Mutating a minibinder against a Nocardia recombinase family protein

The target was a recombinase family protein from Nocardia, possibly just one domain of it: MIMLTIPAAIGYVRSDISGLRQQWDEIQIRSVARRLGYTLAKTIVSGPYTENPVQRLIDTVQTREAEAVIVPSADHFDGEVPTELVAVADVITVSPEQTYARWIIPPDAPADMGSR

The starting binder was: GYVAMSEKYYVIPIKEALRRWKIAEEVFEKYAKKYNLKLYLVNASPNRLAYAVEHNGKEFEGIKRINVPGIEDEEELRKIYDEVAEEVVKKVLQ

This is the structural model for those sequences.
């Protein structure tokens, strides 16, 4: 009775940003994945000398067919979650606890469709 | 309401994504009971319902992509999730 394909998530950590908190950050990533019902396929740890880390992350997301990336905070992307990453997967931050979600049908302009 | 929008993406609190998941599960449970099915959600996403269903030895899984950015009203969400559940049940029972 194996009928479930649980969506995968990829963890992402910059070791130079986490510093001494890296194990804690990795634990938090696993906790968020569990709470949202993802299988955490792997956590990628980038260092200060990693070439093109966002592109490498995108490649991994696509190869693993992951639905989400989980990261401790936007600081791991130098303060701004990359739009090209969100285009291929939801990006979930632990702090603050939020999801950057891609549009399924992009709007022509920003819109509040049926909220107030 | 913490949904922030831009041309490329929107931002939603994890608490709201979990709230949406709980609402969708309640709706799907209603249909599971009504039609005597195993029907449930496997994860939360603001734009997707990942589901699994079993009835009479037939098993399906799927992802229904939904266009609900910025909808926070529970009654509106339930109507959307009703439509998804009805579509899934129709597929299973045909």
């Amino acid at each position: 009775m194996i009928m479930l394909t649980i969506p995968a998530a990829i963890g992402y950590v910059r070791s130079d940003i986490s510093g001494l908190r890296q194990q804690w950050d990795e634990i938090q990533i696993r906790s968020v994945a569990r709470r949202l019902g993802y299988t955490l396929a792997k956590t990628i740890v980038s260092g200060p000398y990693t070439e093109n880390p966002v592109q490498r992350l995108i490649d991994t997301v696509q190869t693993r067919e992951a639905e989400a990336v989980i990261v401790p905070s936007a600081d791991h992307f130098d303060g701004e979650v990359p739009t090209e990453l969100v285009a291929v997967a939801d990006v979930i931050t632990v702090s603050p606890e939020q999801t950057y979600a891609r549009w399924i049908i992009p709007p022509d302009a920003p819109a509040d469709m049926g909220s107030r | 309401g913490y949904v922030a929008m831009s041309e490329k993406y929107y931002v939603i609190p994890i608490k709201e994504a979990l709230r949406r998941w709980k609402i969708a599960e309640e709706v799907f449970e209603k249909y599971a009971k009504k039609y005597n099915l195993k029907l449930y959600l496997v994860n939360a996403s603001p734009n997707r319902l990942a589901y699994a269903v079993e009835h009479n030895g037939k098993e399906f899984e799927g992802i229904k992509r939904i266009n609900v950015p910025g909808i926070e009203d529970e009654e509106e969400l339930r109507k959307i999730y009703d439509e998804v559940a009805e579509e899934v049940v129709k597929k299973v029972l045909q």

All structures and binding effects described here were computed, and none were measured.

With N47->W, R65->L and N67->V, the binder was predicted to hold the target less firmly than the starting sequence, our initial reference. Binder W47 kept the hydrogen bond to the backbone of target R102 and added packing against A101. L65 removed a positive charge near R102, but gave up its hold on target I104, while V67 lost target I105. The weaker contact along this loop may have outweighed the gains.

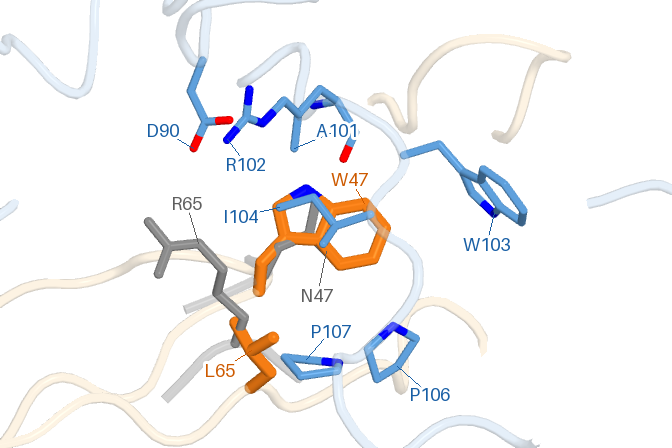
N47->W and R65->L near target A101, R102, I104 and P107, with old side chains gray, new ones orange and target residues blue. These views use one predicted model apiece and draw its polar contacts as dashes; the text counts only contacts that most of the models share.

Next came S6->V and I12->N, which greatly diminished predicted binding. The complex could not be placed reliably. In the reference, binder S6 hydrogen-bonded to target W103, and binder I12 paired backbone to backbone with target T99. Asparagine favors strands less than isoleucine does and may have unsettled that pairing, though S6->V could also have contributed.

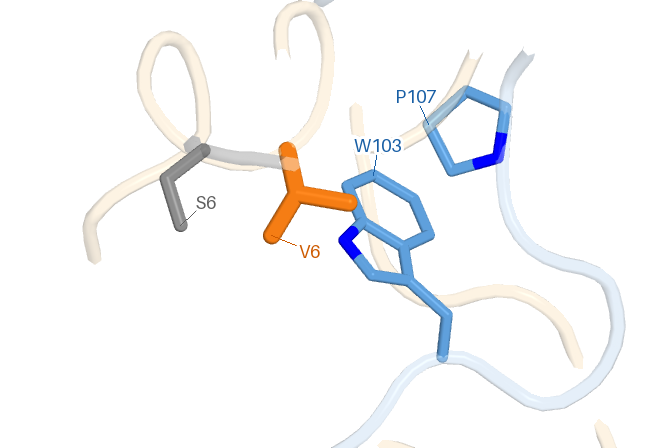
S6->V overlaid on the reference pose, near target W103 and P107.

After I12->F and N43->F, modelled binding was much weaker. Binder F12 kept the pairing with target T99 and even reached A101. On the binder's second strand, F43 still lay against target P7 and Y38, but lost G37 and the hydrogen bond to Y38, which phenylalanine's ring cannot make. These modest changes do not fully explain so large a drop.

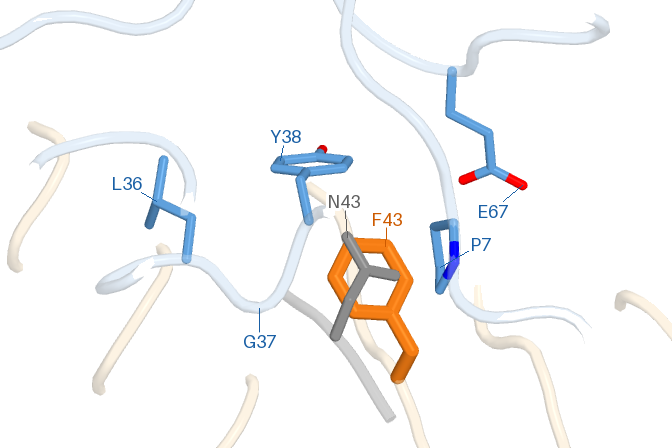
N43->F beside target P7, G37 and Y38.

With I12->P, I14->V and E54->Y, the computed hold was far looser, and no dependable pose emerged. Proline lacks the backbone NH used in strand pairing, making it a likely poor partner for target T99. Binder I14, on the first helix, had nestled against target L36, I92, E97 and Q98, while binder E54 had no lasting contact.

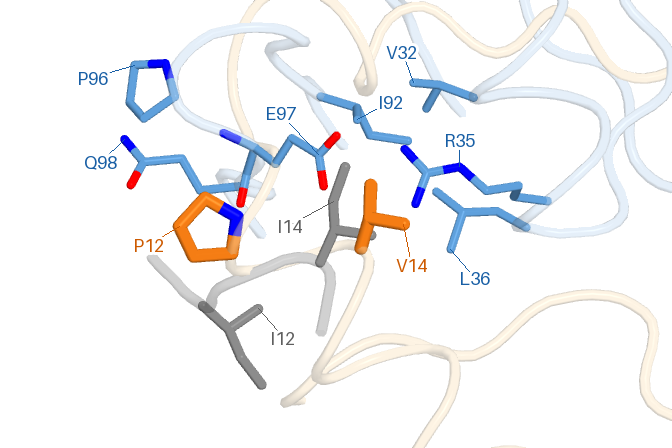
I14->V and I12->P overlaid on the reference pose, near target L36, I92, E97 and Q98.

The combination of V11->D and N47->V sharply reduced predicted binding, again leaving the pose uncertain. Binder V11 had rested on target Q98 and Y100, and aspartate is poorly suited both to a strand and to covering an aromatic ring. Valine at binder 47 also removed the amide that could bond to the backbone of target R102.

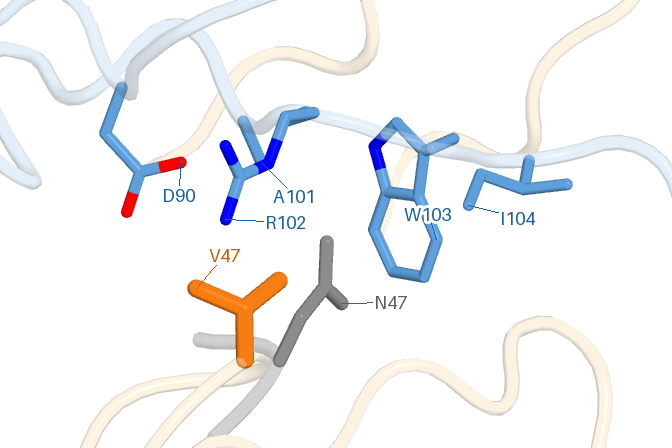
N47->V near target D90, R102 and I104.

Modelled binding after N43->R and E61->I was weaker. Binder R43 preserved the hydrogen bond to target Y38 but no longer touched G37. On the fourth strand, I61 packed against target L4 and T5 at the expense of glutamate's hydrogen bonds to T5. Losing those bonds, or crowding the area around G37, may account for the decline.

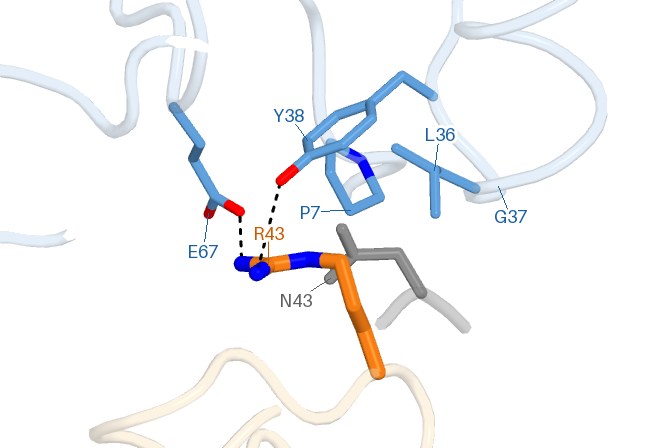
N43->R beside target P7, G37 and Y38.

With I12->D and P13->L, the binder was expected to hold far less firmly, and its position was unresolved. Binder P13 had only grazed target E97 and Q98, though its rigidity may have shaped the approach to the first helix. Aspartate at 12 put a charged, strand-disfavoring residue where the binder paired with target T99.

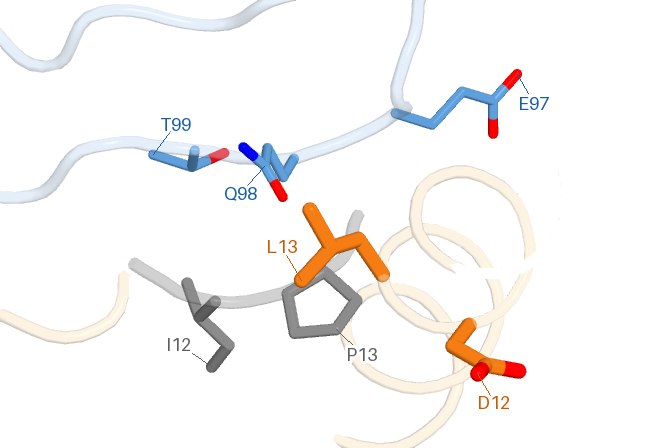
P13->L and I12->D overlaid on the reference pose, near target E97, Q98 and T99.

The next design carried E7->K and E59->K. Predicted binding was enhanced, and this became the reference. Binder K7, in the opening loop, gave up a backbone hydrogen bond to target W103, while K59, on the fourth strand, settled against target I2, which glutamate had only brushed. Elsewhere, binder R48 packed against target Y38 and binder N67 bonded to the backbone of target I104. Lysine's longer hydrocarbon stem may suit I2, but neither mutation was tested alone.

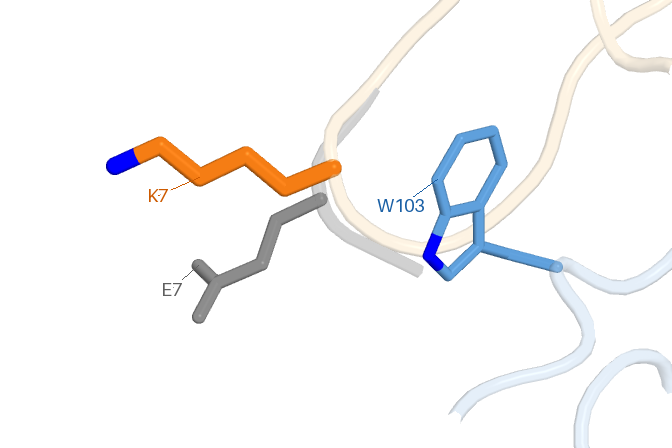
E7->K next to target W103.

After V53->R, E61->S and P69->A, computed binding improved again, and all three were carried forward. Binder position 53 had no persistent contact before or after. The small S61 retained a hydrogen bond to the backbone of target T5 while shedding the packing on L4 and T5, and A69 drew away from target W103. Binder K8 gained a backbone pairing with W103, but other contacts disappeared, so the interface offers no simple explanation.

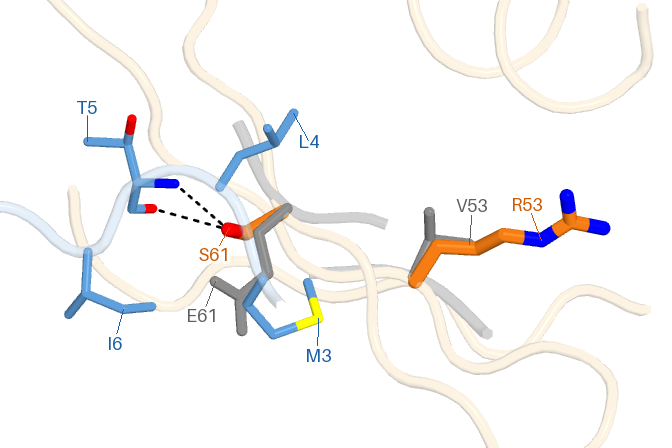
E61->S and V53->R, with the old binder overlaid on the new pose, and target M3, L4 and T5.

With A4->K and P13->M, the predicted grip was much weaker. Neither new side chain held on to the target, yet the binder shifted, losing the bonds from its K8 to target W103 and from its S61 to target T5. As with P13->L, removing the proline may have loosened the junction of strand and helix.

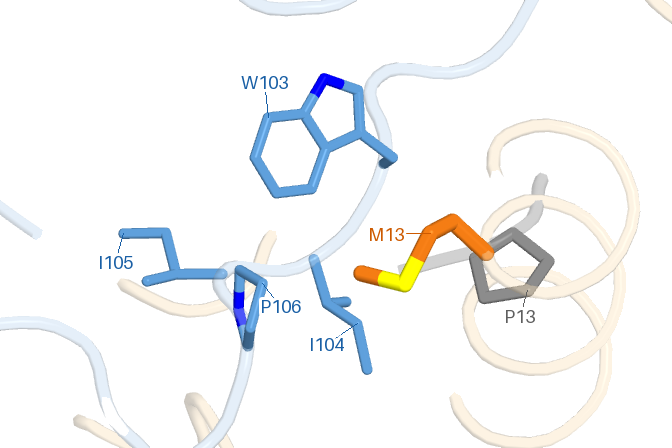
P13->M, with the old binder overlaid on the new pose, and target W103 through P106.

Together, K8->A, V11->I and P46->I left modelled binding essentially unaffected, so the reference stayed. Binder I11 covered target Q98 and Y100 as valine had, consistent with a place for a branched hydrophobic residue. A8 still touched target T83 but lost the pairing with W103, and I46 loosened from target A101. New backbone bonds from binder S6 and K7 to W103 may have compensated.

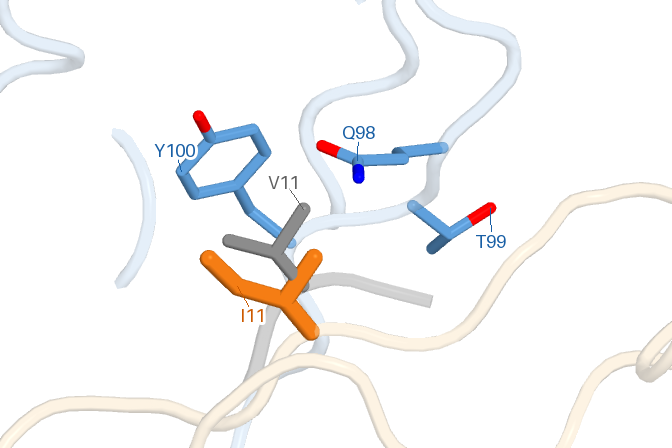
V11->I against target Q98 and Y100.

Predicted binding after V11->D and K59->Q was greatly reduced, with no trustworthy pose. Binder K59 made only glancing contact with the target's N-terminus in this reference. The aspartate is the likelier cause, since both designs that placed it against target Q98 and Y100 fared this way.

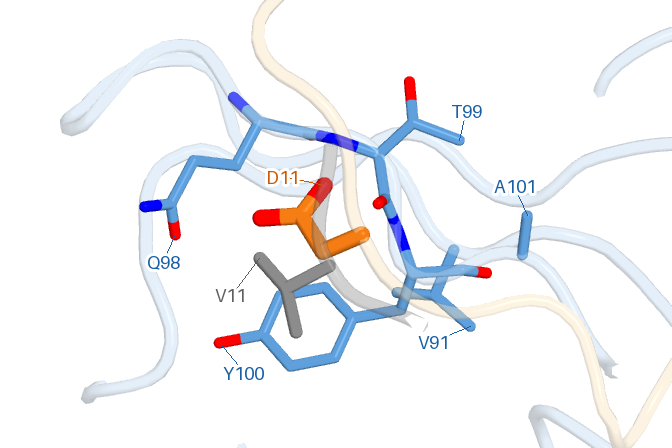
V11->D overlaid on the reference pose, near target Q98 and Y100.

With Y10->F and I14->T, the binder held less firmly in the model. Binder F10 preserved the backbone pairing with target A101 and added packing there. T14 gained hydrogen bonds to target T99 and the Q98 backbone, but stopped packing against I92 and Q98. A polar hydroxyl may be a poor exchange for hydrocarbon beside target L36 and I92.

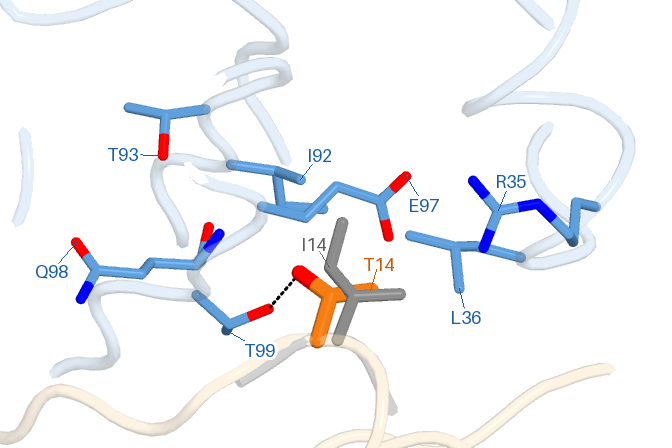
I14->T among target L36, I92, Q98 and T99.

Another design combined I14->G, N43->K and N47->D. Expected binding fell steeply, and the complex had no reliable arrangement. Glycine removed the binder side chain that covered target L36 and I92. In this reference, binder N43 bonded to the L36 backbone and binder N47 to target D90, so D47 would probably face a like charge. Any of the three could have been costly.

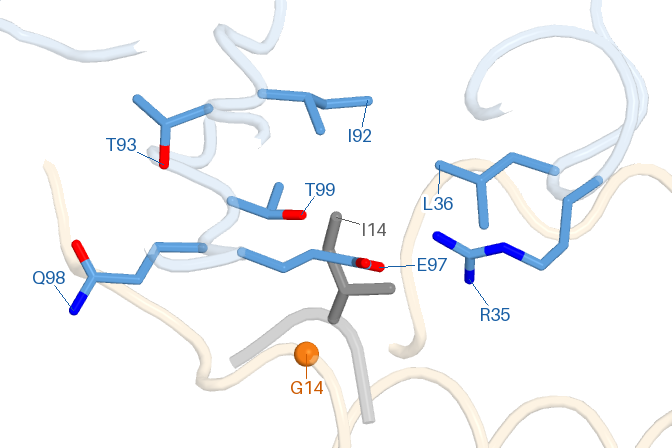
I14->G among target L36, I92, E97 and Q98.

After I14->V and N67->P, computed binding was about the same, and neither was kept. Binder V14 lost target I92 but retained L36, E97 and Q98, while P67 let go of target W103. Valine thus seemed tolerable at 14, which points toward proline at 12 as the trouble in the earlier design containing I14->V.

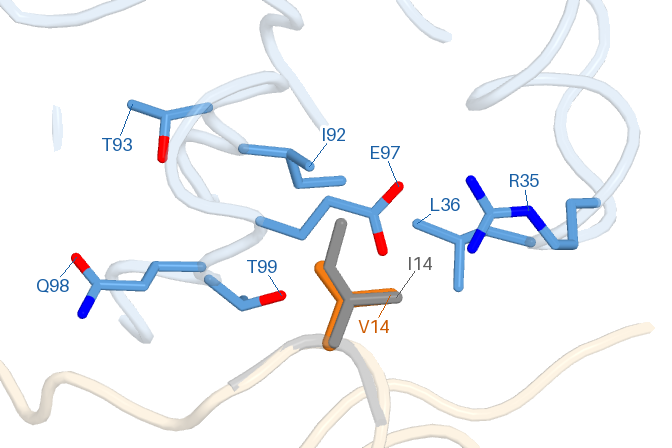
I14->V among target L36, I92, E97 and Q98.

With Y2->F and K58->Y, the binder was predicted to hold about as firmly, and the reference stood. Binder Y2 had only skimmed target A111 and D112, and F2 made no lasting contact. Binder position 58 stayed clear of the target either way, so little was at stake.

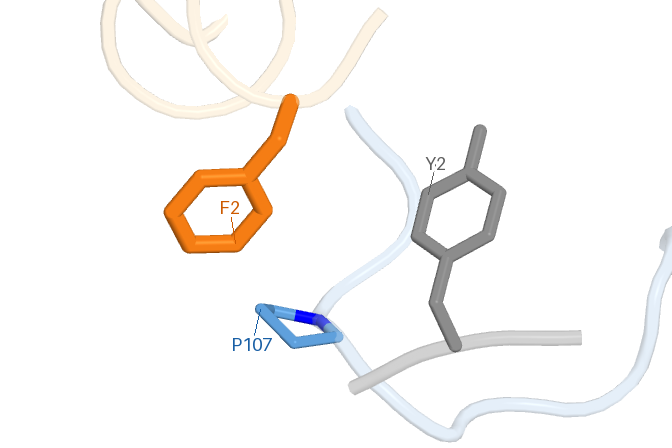
Y2->F, with the old binder overlaid on the new pose, and target P107.

The mutations L18->N, K59->R and V68->I strongly diminished modelled binding. On the first helix, binder N18 hardly reached target L36, which leucine had packed against, and nearby binder W21 lost target G37. R59 gained packing on target L4, and position 68 remained uninvolved. Putting a polar residue into the hydrophobic cover over L36 is the most plausible cause.

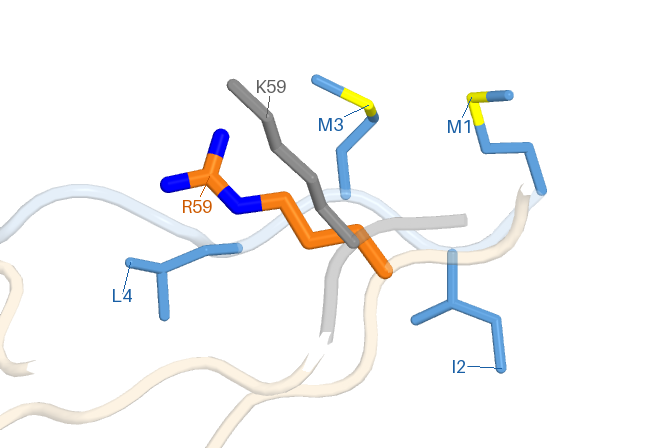
K59->R near target M1 through L4.

Predicted binding after S6->N and A17->I was stronger, and this design became the reference. Binder N6 lost serine's faint contacts with target I105 and R116. On the first helix, I17 reached target T99, which alanine had not, and binder R48 traded packing on target Y38 for a hydrogen bond to the E67 backbone. The larger hydrophobic side chain at 17 probably helped, although it was not isolated.

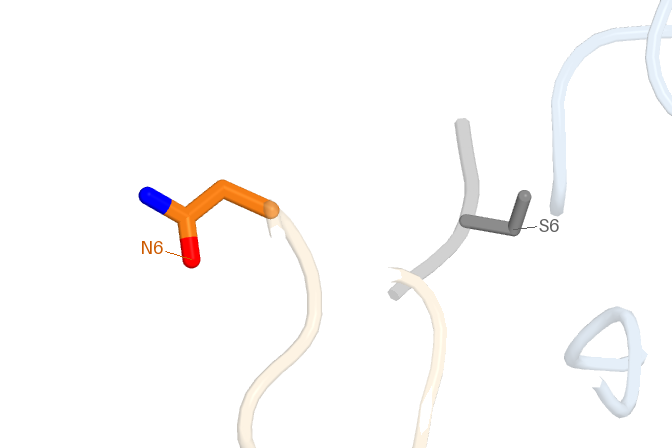
S6->N, with the old binder overlaid on the new pose and no target residue close enough to draw.

With M5->I and K7->N, the computed hold was practically unchanged, so neither was adopted. Binder position 5 stayed off the target, and position 7 exchanged a slight touch on target E80 for one on T83. This part of the opening loop apparently contributed little.

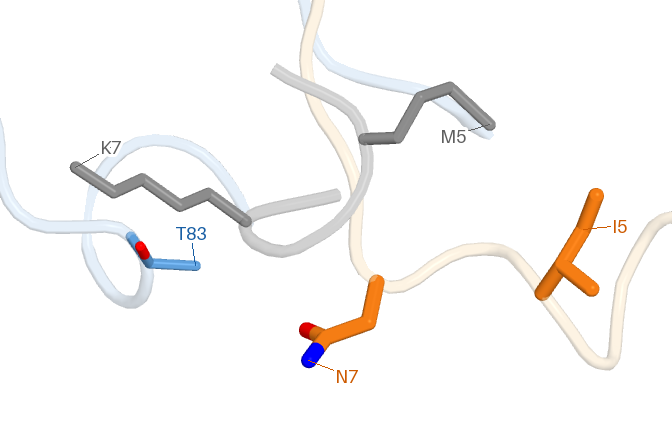
K7->N and M5->I, with the old binder overlaid on the new pose, near target T83.

The best design overall carried S6->N, E7->K, A17->I, V53->R, E59->K, E61->S and P69->A. It had a confidently modelled interface and far better predicted binding than the start: GYVAMNKKYYVIPIKEILRRWKIAEEVFEKYAKKYNLKLYLVNASPNRLAYAREHNGKKFSGIKRINVAGIEDEEELRKIYDEVAEEVVKKVLQ

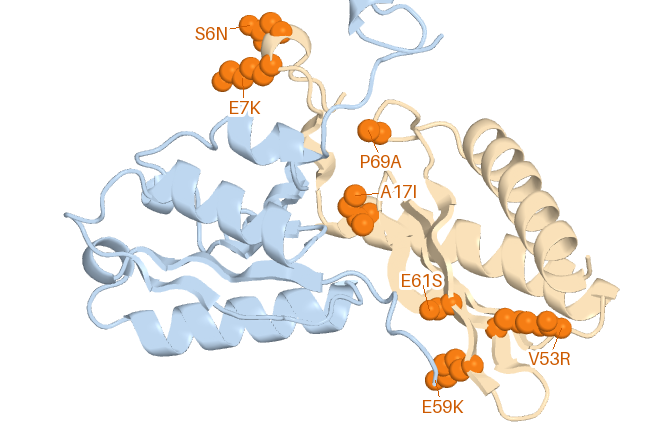
The final complex, with the target pale blue, the binder pale orange and side chains that differ from the start as orange spheres.

The predictions favored a binder that pairs its backbone with the target strand, with binder Y10 opposite A101, I12 opposite T99 and I14 opposite E97. Along that stretch, they favored the aromatic Y9 against target V86 and Y100, valine or isoleucine at 11, isoleucine at 12 and proline at 13. The first helix did best with hydrophobic side chains: isoleucine or valine at 14 and leucine at 18 over target L36, isoleucine at 17 on T99, and W21 across L36 and G37. Polar contacts completed the site, with binder N43 bonding to the target L36 backbone, N47 to D90, and R48 to Y38 while forming salt bridges with E67 and D90.

The models argued against aspartate at binder 11, polar residues or glycine at 14, asparagine at 18, and the replacements tried for I12, P13, N43 and N47. Because mutations always came in groups, these preferences are inferences rather than isolated effects.